Scientist: The target is ketosteroid isomerase from Actinomycetes, and the site mixes nonpolar patches with acidic and basic side chains. How does a nanobody cover the greasy parts while accommodating both kinds of charge?

The target sequence: MIDNATRLIMGDNTDRVADLYAEPTYVLHPLQPDIPPLITHDDFRRHGAALLERMGRPDSHRAVDIVVHATIDPELVVTEFRYETTLNGVIMVTPCVWVTRVREGRVVEARDYNGEPRPSGPTPGTR

The starting nanobody: QVQLVESGGGSVQAGGSLRLSCAASGRTSSILVMAWFRQAPGKERENVAVILWDGGTTYYAESVKGRFTISRDNAKNTVYLQMNSLKPEDTAVYYCAAIAEVDSSGYSFRTEHYWGQGTQVTVSS

Here is the predicted structure of the unmutated complex.
Amino acid sequence: MIDNATRLIMGDNTDRVADLYAEPTYVLHPLQPDIPPLITHDDFRRHGAALLERMGRPDSHRAVDIVVHATIDPELVVTEFRYETTLNGVIMVTPCVWVTRVREGRVVEARDYNGEPRPSGPTPGTR
Amino acid sequence: QVQLVESGGGSVQAGGSLRLSCAASGRTSSILVMAWFRQAPGKERENVAVILWDGGTTYYAESVKGRFTISRDNAKNTVYLQMNSLKPEDTAVYYCAAIAEVDSSGYSFRTEHYWGQGTQVTVSS
């Protein structure tokens, strides 16, 4: 379970969708209402491609500060992390909380709460 | 709990048509998604078509676009797969699947997946 949650975070590479998600699955983005539920592996591939285009091909995009919380339901995992996205020397940080249900090593449902990206490194008064 | 029963399978010549039905019973008011999958002998099960219960949005596998149509009967909790221009490579067991919410209280979101027993489709050349 923890390994699958870690693979989910580290595997936001679209080539690994079948390793991470069941088909069908039910993945929601409650803070981005324009994103429809993701059900099939092709949904994830189309979503990932559209997102990469919107971001303008960042130099890097990775999850950091990952904390995994097991719950009383053995299938349900809550993962806190931050995306760090670097484009043209600018670092943006997006706080995230994903609530995922894992069955047989794959995600069968999720709510991905991706927050608002913000510039990294606010060190006010630093000169 | 949701129960799914497929029907309408059979044998047909290439170029022919079949219509599959999937009747849902039980806690059908909690259905979020219904879908058709198929599995040919020696192959992995693959998605054919999906319909979202809210709004009726549909999605299709590339191999069936333009030939197959998923639809629903709002009054009967039934989905259909109209299969036209059938090819021998469409030969498979076709499964109906549903995703349903098991707790609609809004307190804890949880879904379950349900599968029918499958119906055989055989397309001869």

Colleague: We can take it mutation by mutation. All structures and outcomes here are computed predictions, and none has been measured. Numbering is sequential along each chain, without an antibody scheme.

Scientist: Would Leu32→Met, Arg110→Glu and Thr111→Arg together in the binder help or hurt?

Colleague: Hurt badly, by prediction. In the parent sequence, Leu32 in CDR1 rests against target Tyr26. In CDR3, Arg110 lies near the target's like-charged Arg101 and Arg103, while Thr111 hydrogen-bonds to target Glu109 through backbone and side chain. The variant cannot be placed reliably, and no single mutation can be blamed.

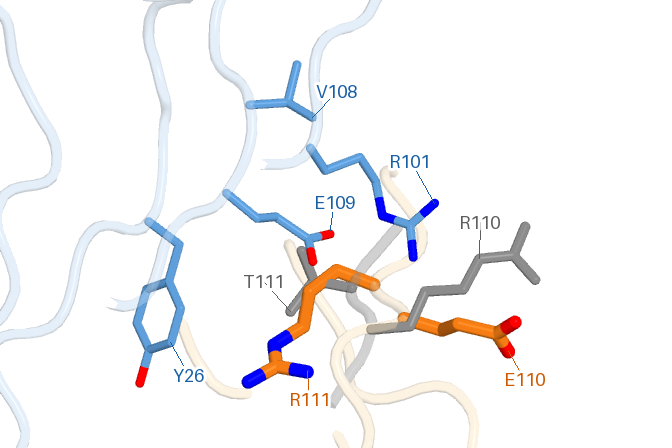
Thr111→Arg and Arg110→Glu, with old side chains gray, new ones orange, and target Tyr26, Arg101, Val108 and Glu109 blue. Throughout, dashed lines are the polar contacts of just the one model drawn; a bond that most other predictions lack is treated as absent in the text.

Scientist: Quick check on Arg110→Asp alone: gain, loss, or wash?

Colleague: A predicted loss. Aspartate forms a salt bridge with target Arg101, but sits near the target's acidic Glu109, and binder Glu112 loses its bridge to target Arg103. Reversing a charge on this mixed surface seems to cost more than it gains.

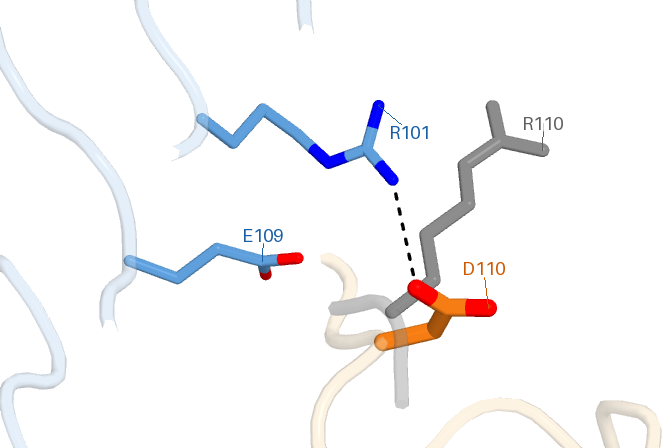
Arg110→Asp beside target Arg101 and Glu109.

Scientist: Is it true that Tyr59→Leu would leave binding unaffected?

Colleague: Yes, predicted binding is essentially unaffected. This CDR2 tyrosine only grazes target Pro36, Asp43 and Arg46, and leucine just brushes Asp43, so there is probably little to lose. The starting design remains the parent sequence.

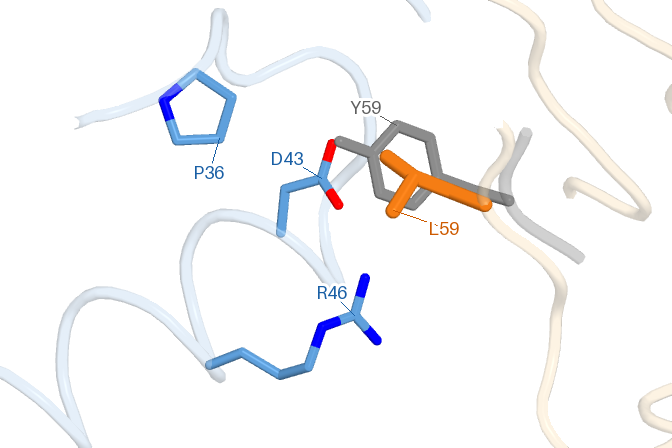
Tyr59→Leu with target Pro36, Asp43 and Arg46.

Scientist: Does Tyr59→Thr leave affinity unchanged?

Colleague: No, predicted affinity increases, and Thr59 enters the parent sequence. Threonine only skims target Asp43 and Arg46, which hardly explains the gain. Elsewhere, binder His113 now settles against target Pro24, so the effect may be indirect.

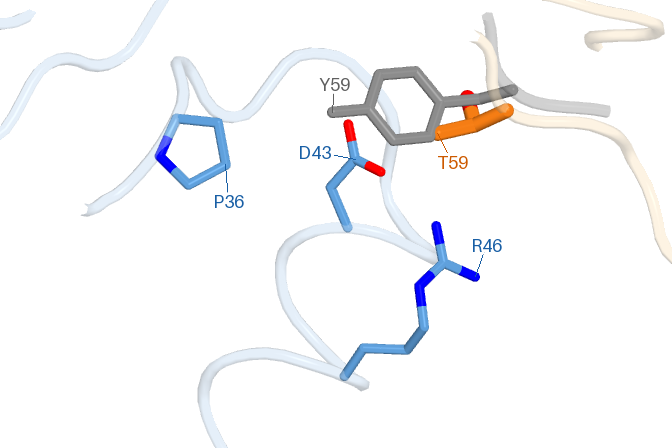
Tyr59→Thr with target Pro36, Asp43 and Arg46.

Scientist: Is His113→Thr better, worse, or the same as that parent sequence?

Colleague: Better in the predictions, and it is carried forward. Both side chains at this CDR3 position lean on target Pro24. With the partner unchanged, my inference is that compact threonine fits there more easily than a histidine ring.

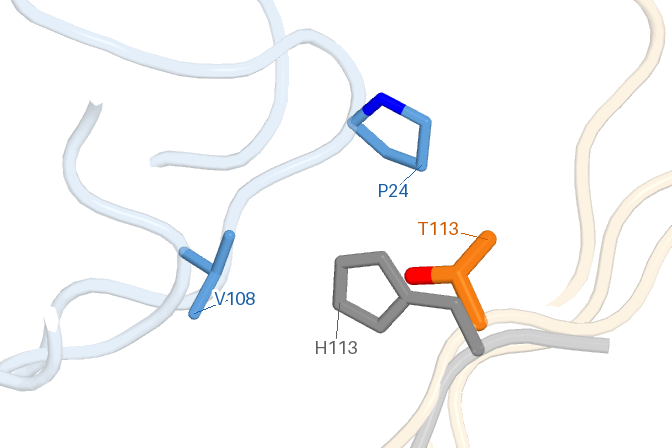
His113→Thr with target Pro24 and Val108.

Scientist: Would Val33→Tyr help or hurt the interaction?

Colleague: It is predicted to hurt greatly. Val33 in CDR1 nestles against target Tyr26 and Ile39, a nonpolar patch that suits a small hydrophobic residue. With tyrosine, no dependable binding arrangement emerges, perhaps because the ring has too little room.

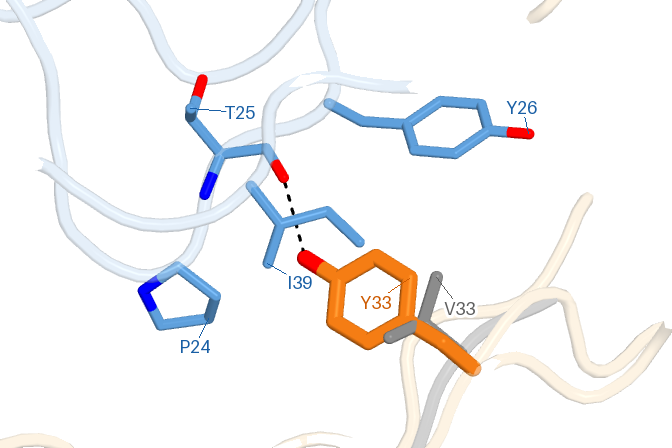
Val33→Tyr with target Pro24, Thr25, Tyr26 and Ile39.

Scientist: And Glu112→Leu: gain, loss, or wash?

Colleague: A large computed loss. Glu112 in CDR3 makes the salt bridge to target Arg103, whereas uncharged leucine finds no lasting partner. Binder Ile99 also loses contact with target Tyr26, so the damage may extend to the nonpolar patch.

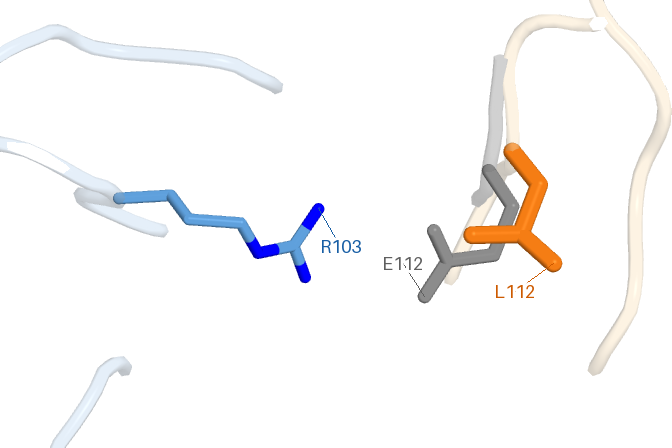
Glu112→Leu with target Arg103.

Scientist: Would Glu112→Trp leave binding unaffected?

Colleague: No, predicted binding drops sharply. Tryptophan removes the charge that pairs with target Arg103 and adds considerable bulk. An aromatic ring can stack on arginine, but this complex is too uncertain to show any such compensation.

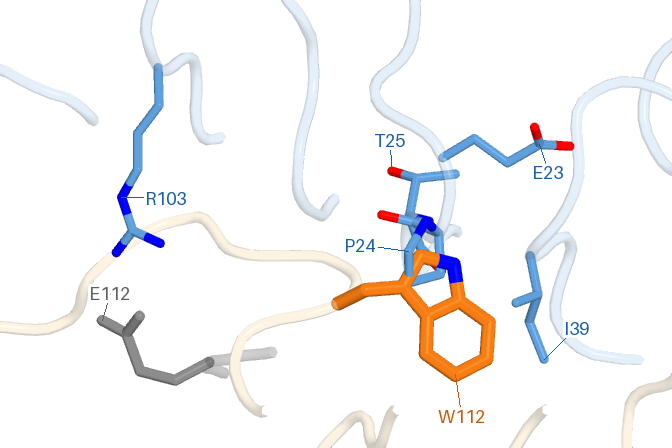
Glu112→Trp, laid onto the parent's pose, with target Glu23, Pro24, Thr25, Ile39 and Arg103.

Scientist: Does Arg110→Ile leave affinity intact?

Colleague: Yes, modelled affinity is intact, and the parent sequence keeps arginine. Isoleucine still lies against target Arg101, without putting a positive charge near it or Arg103. Since neither this nor aspartate helps, that apparent repulsion is probably not a major limitation.

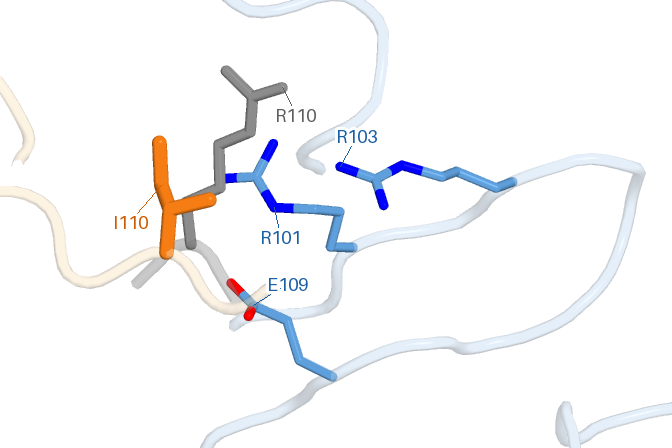
Arg110→Ile with target Arg101, Arg103 and Glu109.

Scientist: Is Thr113→Asn better, worse, or the same?

Colleague: About the same, computationally. Threonine's packing against target Pro24 gives way to a hydrogen bond from asparagine to that proline's backbone. It looks like an even trade, and threonine stays.

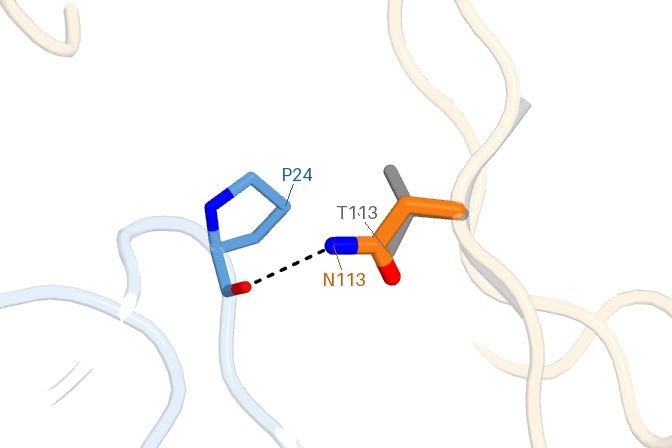
Thr113→Asn beside target Pro24.

Scientist: Would Thr113→Ile help or hurt?

Colleague: Neither, really, in the predictions, so it is not adopted. Isoleucine keeps the contact with target Pro24, and binder Thr111 picks one up with target Tyr26. Threonine's hydroxyl at 113 therefore seems dispensable, with three modest, non-aromatic side chains serving similarly.

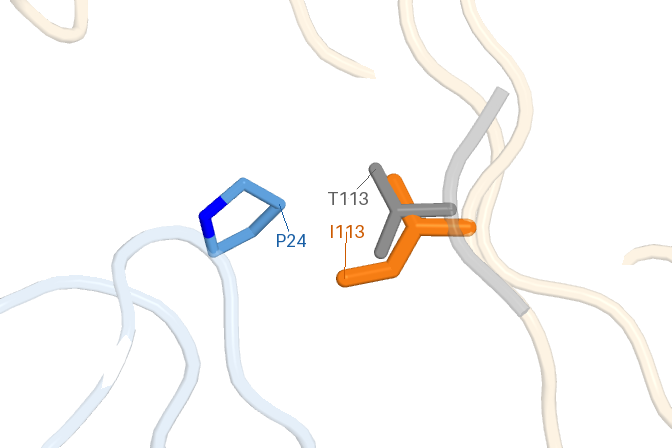
Thr113→Ile beside target Pro24.

Scientist: Quick check on Phe109→Tyr: gain, loss, or wash?

Colleague: A predicted wash, leaving the parent sequence as it is. This CDR3 phenylalanine sits against target Val99 and Arg111, while tyrosine makes only glancing contact with target Glu109 and Arg111. That suggests the ring's packing contributes little.

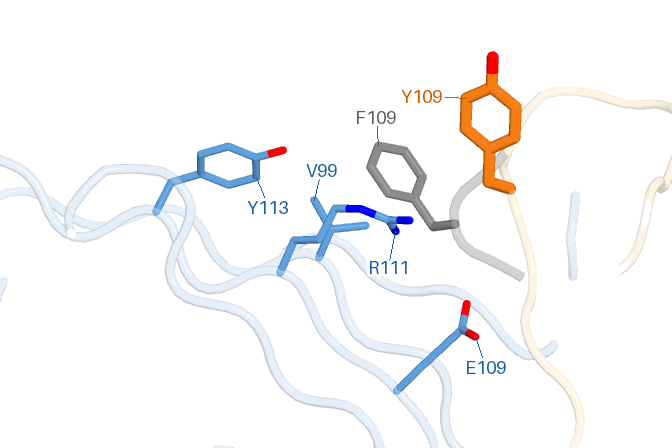
Phe109→Tyr with target Val99, Glu109, Arg111 and Tyr113.

Scientist: Is it true that Glu112→Val would leave binding unaffected?

Colleague: No, binding is expected to drop, though less than with leucine or tryptophan. Valine gives up the bridge to target Arg103 and holds no consistent contact. Binder Phe109 gains contact with target Tyr26, which might soften the loss. All three replacements point to the value of the negative charge.

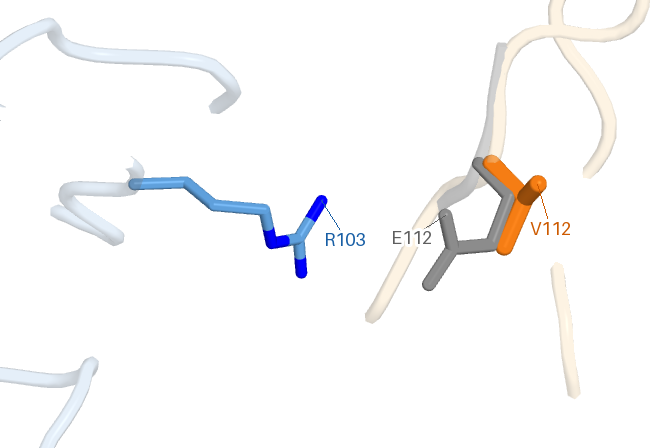
Glu112→Val with target Arg103.

Scientist: Do Asp54→Glu, Gly106→Ser and Phe109→Gln together leave affinity unchanged?

Colleague: No, predicted affinity rises, and all three join the parent sequence. Positions 54 in CDR2 and 106 in CDR3 have no stable target contact before or after. Gln109 lies against target Arg101, whereas phenylalanine met Val99 and Arg111. Binder Ser108 gains a hydrogen bond to target Arg101, and binder Arg110 no longer holds its charge close to that residue. The loop may suit this polar surface better, but this round cannot credit any one mutation.

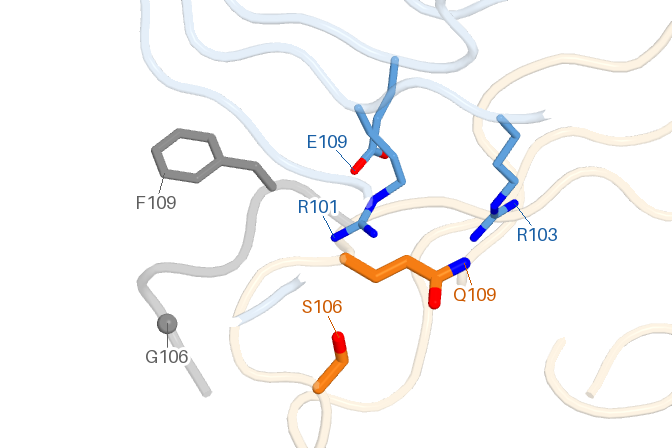
Phe109→Gln and Gly106→Ser, with the old binder laid onto the new pose, near target Arg101, Arg103 and Glu109.

Scientist: Is Thr111→Tyr better, worse, or the same as this parent sequence?

Colleague: Far worse, by prediction. Thr111 touches target Tyr26 and hydrogen-bonds to target Glu109, linking the nonpolar and charged regions. The variant has no trustworthy docked structure. Tyrosine retains a hydroxyl, but its long ring probably cannot reproduce that close geometry.

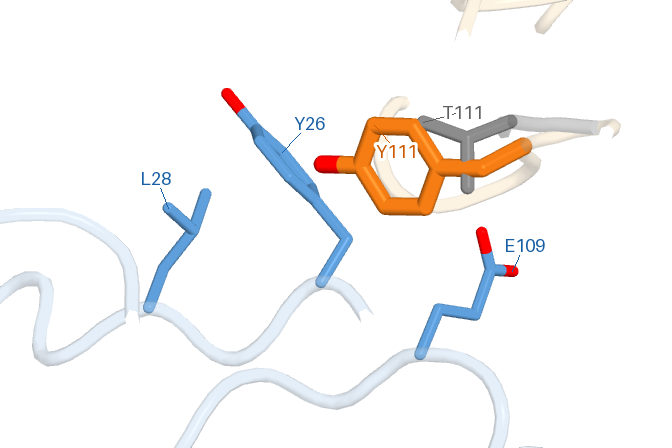
Thr111→Tyr, laid onto the parent's pose, with target Tyr26, Leu28 and Glu109.

Scientist: Would Tyr107→Asn help or hurt?

Colleague: Neither, as modelled, so tyrosine stays. Neither residue at this CDR3 position engages the target persistently, which plausibly explains the tolerance.

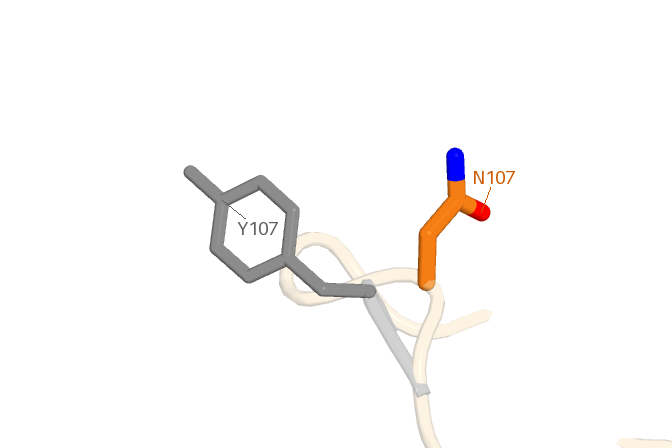
Tyr107→Asn, with no target residue close enough to draw.

Scientist: Which design comes out best overall?

Colleague: The one carrying Asp54→Glu, Tyr59→Thr, Gly106→Ser, Phe109→Gln and His113→Thr. It is predicted to be far better than the start, with a confidently modelled interface.

Its sequence: QVQLVESGGGSVQAGGSLRLSCAASGRTSSILVMAWFRQAPGKERENVAVILWEGGTTTYAESVKGRFTISRDNAKNTVYLQMNSLKPEDTAVYYCAAIAEVDSSSYSQRTETYWGQGTQVTVSS

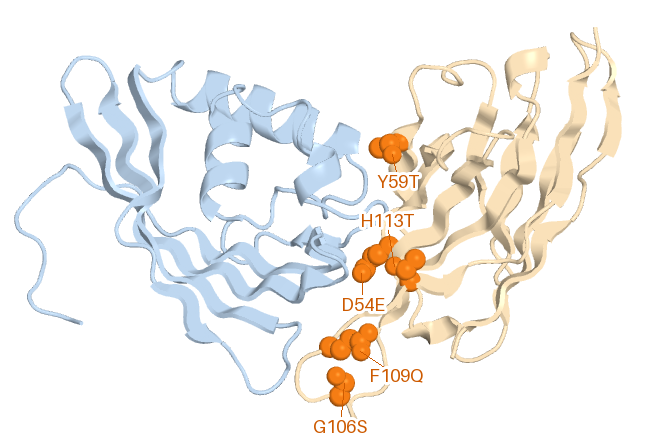
The whole final complex, with the target pale blue, the binder pale orange, and side chains that differ from the start as orange spheres.

Scientist: So what does this target want from a binder?

Colleague: The predictions favor hydrophobic cover over target Pro24, Tyr26 and Ile39, supplied by binder Leu32, Val33, Val50 and Ile99, plus framework Phe37 and Trp115. Beside that, they favor a small hydrogen-bonding residue at binder 111 for target Glu109, and glutamate at 112 for target Arg103.

They also favor threonine at binder 59 and a modest, non-aromatic side chain at 113. The best design meets target Arg101 with polar Ser108 and Gln109, though support for that comes only from combined mutations. Binder 110 accepts arginine or isoleucine.

The changes they disfavor in the binder are bulk at 33 or 111, an acid at 110, and losing the acid at 112.